The starting design is an 89-residue minibinder modelled against a HicB family antitoxin from Macrococcus, possibly a single domain of that protein.

Target sequence: MMNNLEYYMSLDYTMNIRTDTDFDQSKYFIATFVELEGLEGTGNTIEAAINDLNDAKENWFKVNIDLNRNIPEPHTSIKNNPTKLTVRLPYTLNQQIEDYMNYEGISKNNAINSLISSGLIREASKRYGISAH

Starting binder sequence: MRKLSHRERKALEADIFEAAKEIVEEAKASGVKFSSSDFSSPEERAAYIEEFVDYVFEELDRLYQASSGGRLPPSEKVQLEMKIKALLR

Predicted starting complex, target first:
């Protein structure tokens, strides 16, 4: 389900600001969003460029919501981005994880999360004297 | 080839958008429909809106070229497109 305009306007998109030079040597500012390709705001001040970019973003969201088109979310959106972690597993531990995932009939990702969660519960039990099974 | 300064481009963009608003209002006054309820599917509506926007841009490109001697920069065209489509909601 697509979220509403207020949701997307609240997200923290990544902004880049740069300068450019006109043919008459005058300078102006250009603001863009990394995650929203094609949008650009410009102005004689950084504030004007940002305001111009934010107006473009609002219209872009309105249109894409209206047309039921996908709206990219920022790379830093915690709501939609679980933490990704890369670990090196010893061979034996990896085999134990694969045995567990096959026994439970679940994916490797779910098996790892389940085992970590259980371990954290056991550690909390040891620290606070809570009985665990 | 004559180039516009940033300030001149911003002023021209404002004039171009006002022309676009007039075209949209004339189409609405003539009975052209854009609401989702006027179409049998979202895909049919989206295709119709794209065709209408292409029609509008034929006029806007002429106006921009007459004032500047050049074409709308791609980033400005995207933003005008979104502003126009927002009027059609």
């Amino acid at each position: 389900m697509m979220n509403n305009l207020e949701y997307y306007m609240s997200l923290d998109y990544t902004m880049n600001i740069r300068t450019d030079t006109d043919f008459d040597q005058s300078k102006y500012f250009i603001a863009t969003f990394v995650e929203l390709e094609g949008l650009e705001g410009t102005g004689n001040t950084i504030e004007a460029a940002i305001n111009d970019l934010n107006d473009a973003k609002e219209n872009w969201f309105k249109v894409n919501i209206d047309l039921n088109r996908n709206i990219p979310e920022p790379h830093t959106s915690i709501k939609n981005n679980p933490t990704k972690l890369t670990v090196r597993l010893p061979y034996t531990l990896n085999q134990q994880i694969e045995d567990y995932m096959n026994y439970e009939g679940i994916s490797k990702n779910n098996a790892i999360n389940s085992l970590i969660s259980s371990g954290l519960i056991r550690e909390a039990s040891k620290r606070y004297g809570i009985s665990a099974h | 080839m004559r180039k516009l300064s940033h300030r001149e481009r911003k002023a021209l963009e404002a004039d171009i958008f006002e022309a676009a608003k007039e075209i949209v209002e004339e189409a609405k006054a003539s009975g052209v429909k854009f609401s989702s309820s006027d179409f049998s599917s979202p895909e049919e509506r989206a295709a119709y809106i794209e065709e209408f926007v292409d029609y509008v841009f034929e006029e806007l490109d002429r106006l921009y070229q007459a004032s500047s001697g050049g074409r709308l920069p791609p980033s400005e065209k995207v933003q005008l497109e979104m502003k126009i489509k927002a009027l059609l909601r």

The binder's opening loop and first helix lie along the target's Asp22, Phe23, Tyr28 and Thr42. Its second helix forms salt bridges to Asp66 and Arg69, and its third runs from the target's Glu40 across a helix bearing Asn59, Trp60 and Val63. None of these binders has been made or tested, so all structures and binding effects are computed predictions. Each candidate is built from and compared with the reference, the best design so far.

What happens with phenylalanine in place of the binder's Val78?

Prediction: The candidate scores above the starting design and becomes the reference. Val78, on the third helix, only grazes the target's Gly38, whereas phenylalanine rests against both Gly38 and Trp60. Glycine has no side chain, and the larger ring probably fills the space this leaves beside the tryptophan.

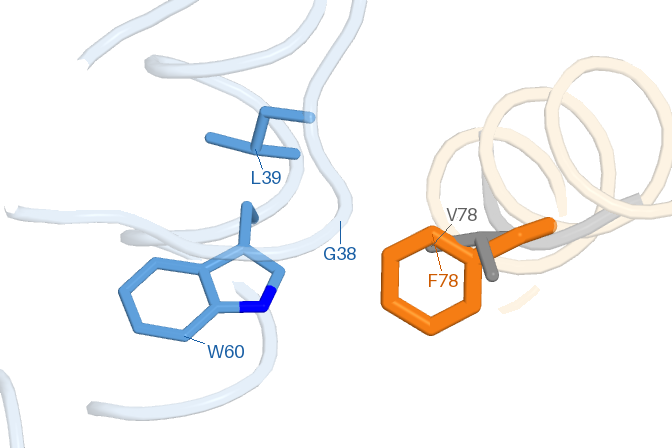
Phenylalanine (orange, the new side chain) in place of Val78 (gray, the old), with the target's Gly38, Leu39 and Trp60 in blue. Here and below, any dashes link polar atoms that lie close in one sampled model; the text counts only contacts that most of the models share.

How does valine fare in place of His6, on the first helix?

Prediction: Binding is about unchanged, and His6 stays. Valine keeps the backbone hydrogen bond to the target's Asp22 and the contact with Tyr28, but gives up histidine's hydrogen bond to Thr42 and its packing against Thr42 and Gly43. New contacts elsewhere, including the binder's Lys10 against Thr42, may compensate.

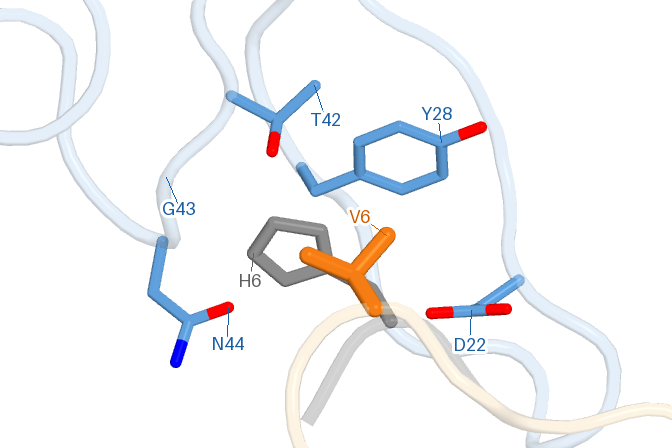
Valine in place of His6, beside the target's Asp22, Tyr28, Thr42 and Gly43.

What about serine in place of Ala86, on the third helix?

Prediction: The mutation is predicted to impair binding and is dropped. Either residue only brushes the target's Asn59 and Val63, though the binder's Arg89 now loses contact with Asp66. Serine favors helices less than alanine does, so it may unsettle the end of this one.

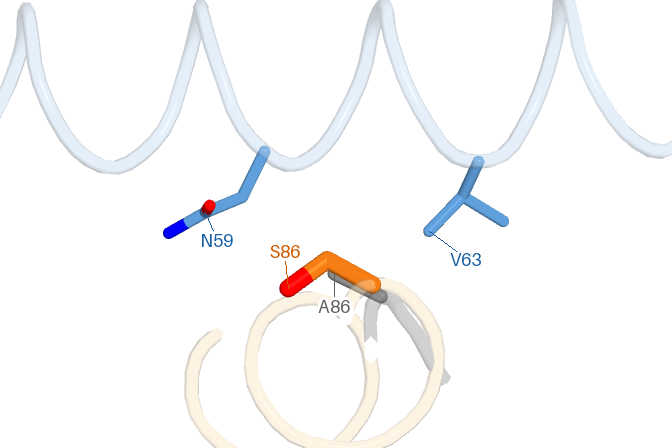
Serine in place of Ala86, near the target's Asn59 and Val63.

What follows from alanine in place of Leu4 together with serine in place of Lys85?

Prediction: The pair scores below the reference, and neither is kept. Position 4, in the opening loop, skims the target's Phe23 either way. On the third helix, serine gives up most of lysine's contact with Val63, and the binder's Phe78 also leaves Gly38. Lost packing may outweigh relief from the repulsion between Lys85 and the target's Arg69, but the two mutations cannot be judged separately.

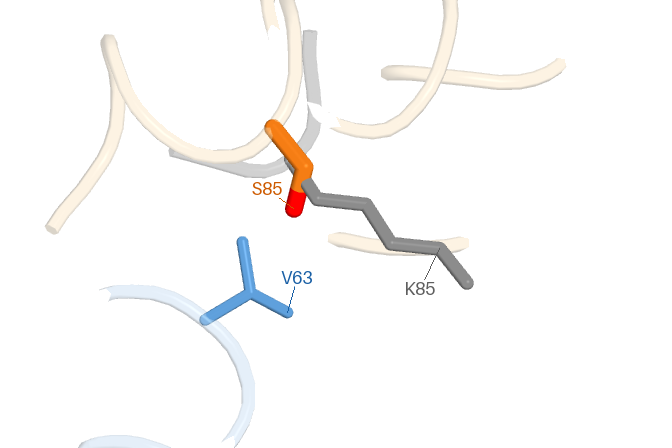
Serine in place of Lys85, next to the target's Val63.

Does isoleucine in place of Met82 make a difference?

Prediction: The candidate is level with the reference, so methionine remains. In the reference, this third-helix residue lies against the target's Trp60 and Val63; isoleucine meets Asn59 and Trp60. The two hydrophobic side chains seem to cover this patch comparably well.

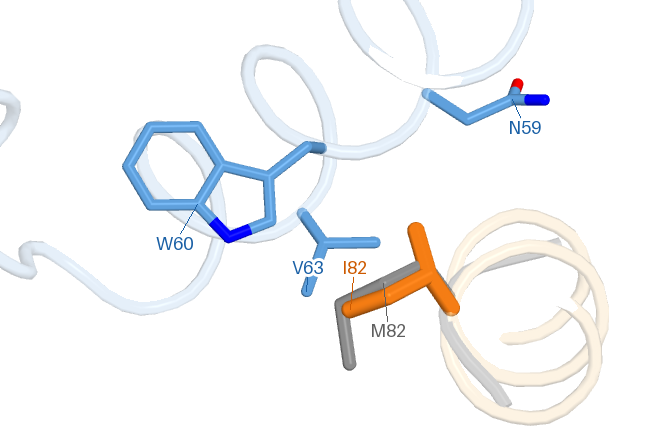
Isoleucine in place of Met82, facing the target's Asn59, Trp60 and Val63.

What is the effect of alanine in place of Arg7?

Prediction: There is essentially no change, and the mutation is not adopted. Neither residue makes a lasting contact with the target from this spot on the first helix, which suggests that the long, charged side chain contributes little in this design.

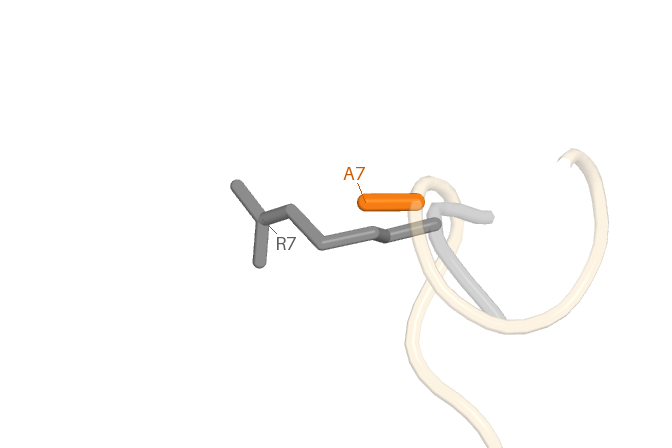
Alanine in place of Arg7, with the old binder laid onto the new pose and no target residue close enough to draw.

And isoleucine in place of Lys3, in the opening loop?

Prediction: Predicted binding holds steady, and Lys3 is retained. Isoleucine settles against the target's Phe23, which lysine touches only lightly in the reference. A hydrophobic side chain suits an aromatic neighbor, but this contact may be too peripheral to matter.

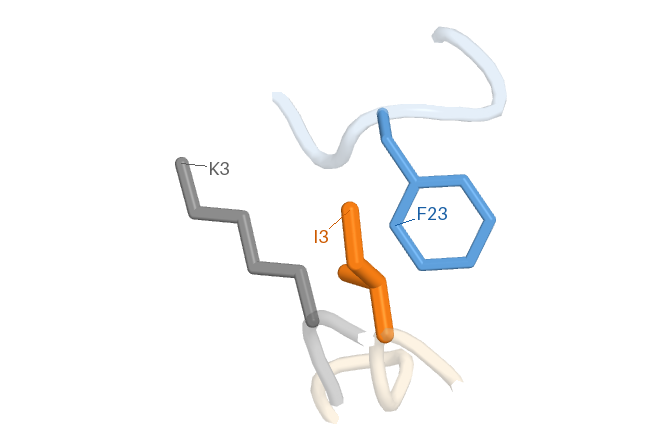
Isoleucine in place of Lys3, beside the target's Phe23.

How does the design respond to methionine in place of Lys83?

Prediction: There is a large predicted loss, so lysine stays. Both residues make only glancing contact with the target's Asn59 from the third helix, and the contacts do not explain the result. One possibility is that the positive charge matters near the target's acidic Asp55, even without a salt bridge.

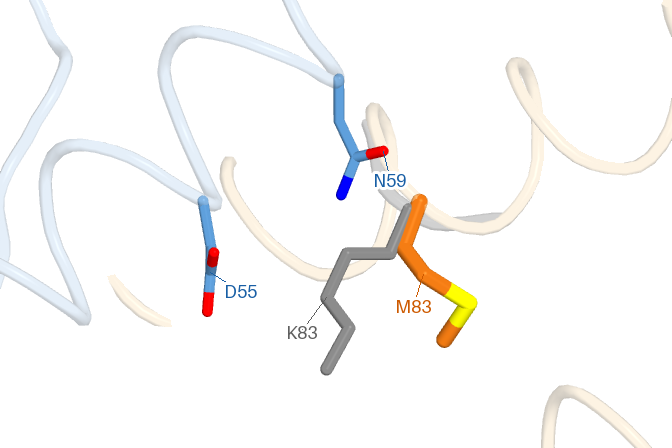
Methionine in place of Lys83, near the target's Asp55 and Asn59.

What does serine do in place of Arg45, on the second helix?

Prediction: Predicted binding is weaker, and the reference stands. Arginine forms a salt bridge with the target's Asp66, while serine has no stable partner. The bridge from the binder's Glu50 to Arg69 disappears too. A new hydrogen bond from the binder's Ser36 to Asp66 apparently cannot make up for these charge pairs.

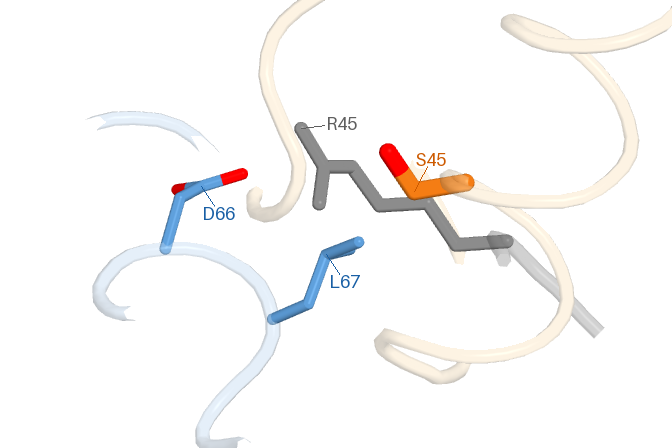
Serine in place of Arg45, with the target's Asp66 and Leu67.

What if isoleucine stands in place of Phe78?

Prediction: This candidate scores below the reference, and phenylalanine is kept. Isoleucine still meets the target's Gly38 but no longer reaches Trp60. Together with the original valine, this suggests that hydrophobicity alone is insufficient: the position appears to need the reach or flat face of a ring.

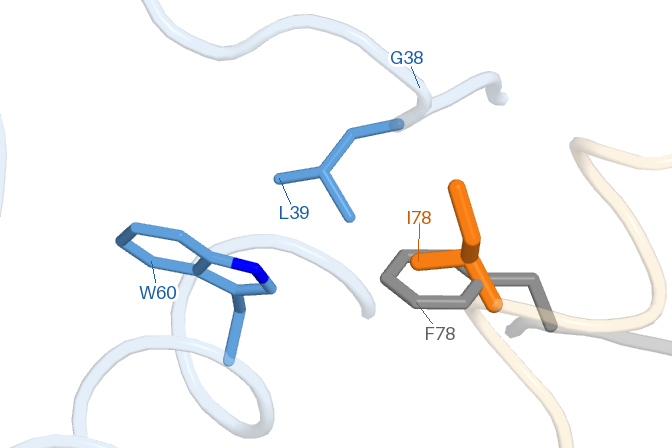
Isoleucine in place of Phe78, by the target's Gly38, Leu39 and Trp60.

How does glutamine in place of Ser75 compare?

Prediction: The two score about the same, leaving Ser75 in place. From the third helix, serine hydrogen-bonds to the target's Glu40. The longer glutamine leans against Glu40 and bonds to the backbone of Gly38 instead, in what looks like an even trade.

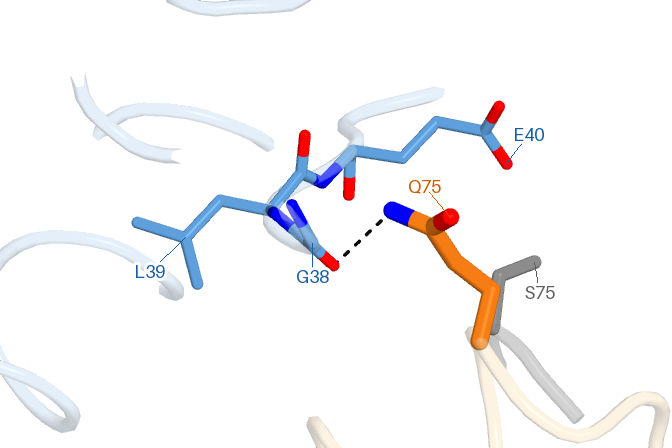
Glutamine in place of Ser75, alongside the target's Gly38, Leu39 and Glu40.

What comes of isoleucine in place of Arg2 combined with glutamate in place of Arg89?

Prediction: The combination is a predicted loss and is set aside. At one end of the binder, Arg2's faint contact with the target's Phe23 vanishes. At the other, glutamate loses arginine's contacts with Lys62 and Asp66, although its charge could have suited Lys62. Repulsion from Asp66 may contribute, but neither mutation is tried alone.

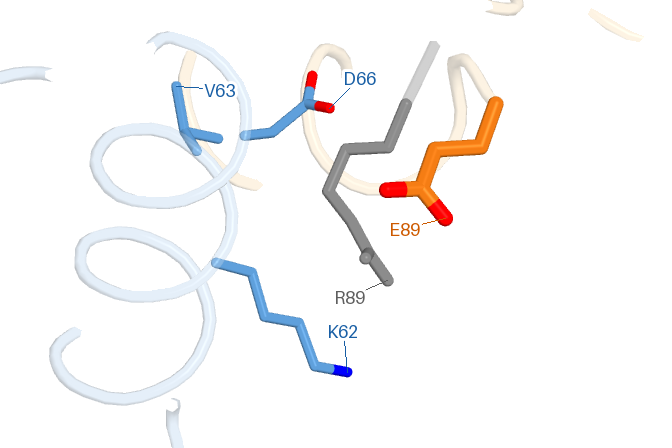
Glutamate in place of Arg89, near the target's Lys62, Val63 and Asp66.

Does lysine in place of Arg9 alter anything?

Prediction: The outcome is neutral, and arginine remains. Lysine keeps the positive charge on the first helix but loses the hydrogen bond to the target's Tyr28, and the binder's Ser75 loses its bond to Glu40. Neither bond seems essential.

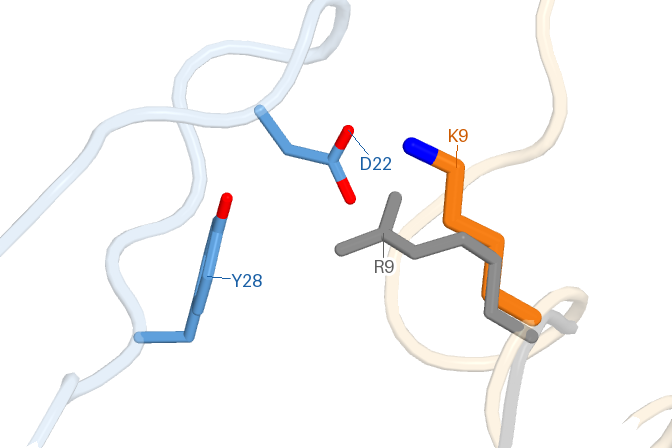
Lysine in place of Arg9, beside the target's Asp22 and Tyr28.

What results from asparagine in place of Ser5 along with phenylalanine in place of His6?

Prediction: The pair is predicted to improve binding, and both mutations enter the reference. Asn5, in the opening loop, stays against the target's Phe23 and adds a hydrogen bond to Asp24. Phe6 loses the hydrogen bond to Thr42 but keeps histidine's other contacts and extends to Asn44, which the binder's Arg7 now also touches. Broader packing, the new bond or both could account for the gain.

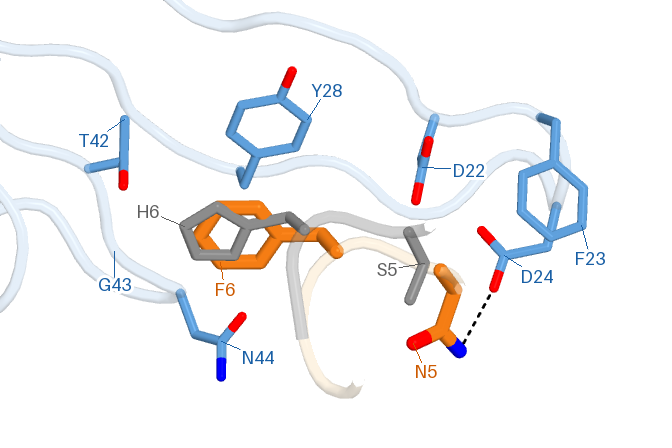
Asparagine in place of Ser5 and phenylalanine in place of His6, with the target's Phe23, Asp24, Tyr28, Thr42 and Asn44.

What changes with lysine in place of Gln79, on the third helix?

Prediction: Predicted binding is stronger, and this candidate becomes the reference. Like glutamine, lysine hydrogen-bonds to the backbone of the target's Glu40 and lies against Glu40 and Ala56. It also forms a salt bridge with Asp52. Adding a complementary charge while preserving the existing contacts is the likely benefit.

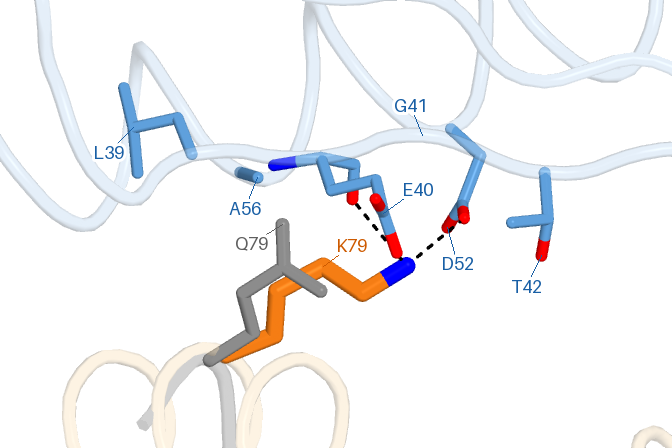
Lysine in place of Gln79, among the target's Glu40, Asp52 and Ala56.

What happens with isoleucine in place of Arg45 and tyrosine in place of Arg89?

Prediction: The candidate falls below the reference, and both arginines stay. Isoleucine forfeits the salt bridge to the target's Asp66, while tyrosine leaves Lys62 and rests against Asp66 and Leu67. The lost bridge fits the earlier result with serine at position 45, though tyrosine's own effect is unknown.

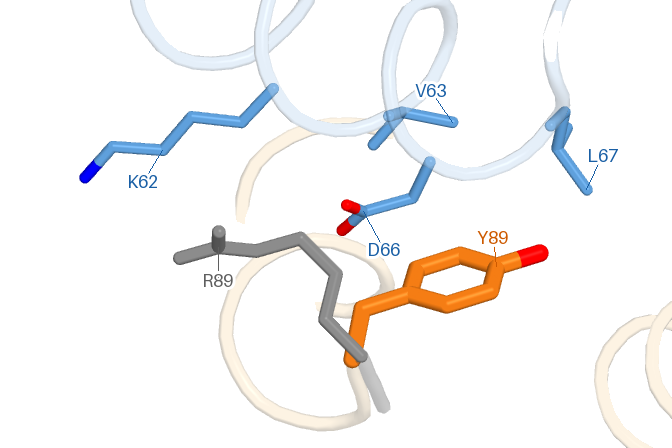
Tyrosine in place of Arg89, with the target's Lys62, Val63, Asp66 and Leu67.

The best design overall carries asparagine in place of Ser5, phenylalanine in place of both His6 and Val78, and lysine in place of Gln79. It shows a large predicted gain over the start, and its interface is modelled with confidence.

Final binder sequence: MRKLNFRERKALEADIFEAAKEIVEEAKASGVKFSSSDFSSPEERAAYIEEFVDYVFEELDRLYQASSGGRLPPSEKFKLEMKIKALLR

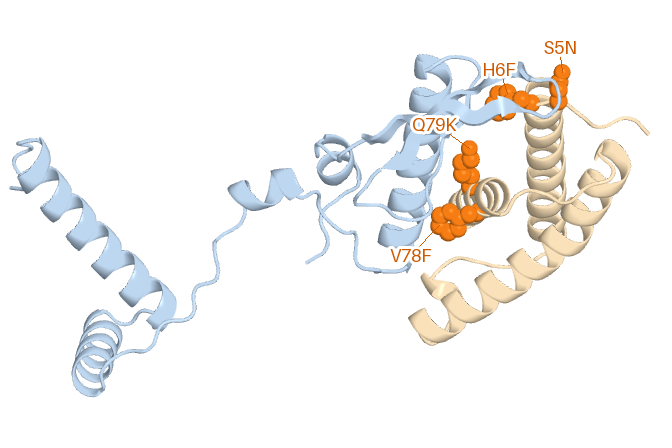
The whole final complex, with the target in pale blue, the binder in pale orange and the side chains that differ from the start as orange spheres.

Against this target, the predictions favor an aromatic ring at binder position 78 that reaches Trp60, next to a hydrophobic residue at 82, either methionine or isoleucine. They also favor positive charge facing the target's acidic residues: lysine at 79 for Asp52, arginine at 45 for Asp66, and lysine at 83, whose role is less clear. Asparagine at 5 and phenylalanine at 6 are favored as a pair along the target's Phe23, Asp24, Tyr28 and Thr42 to Asn44. Binder positions 3, 7, 9 and 75 tolerate the replacements tried.

The predictions argue against smaller branched side chains at 78, serine at 86, and removing the charge at 45 or, especially, 83. Lys85 and Arg89 also seem worth keeping despite their positively charged neighbors on the target, though that evidence comes only from paired mutations.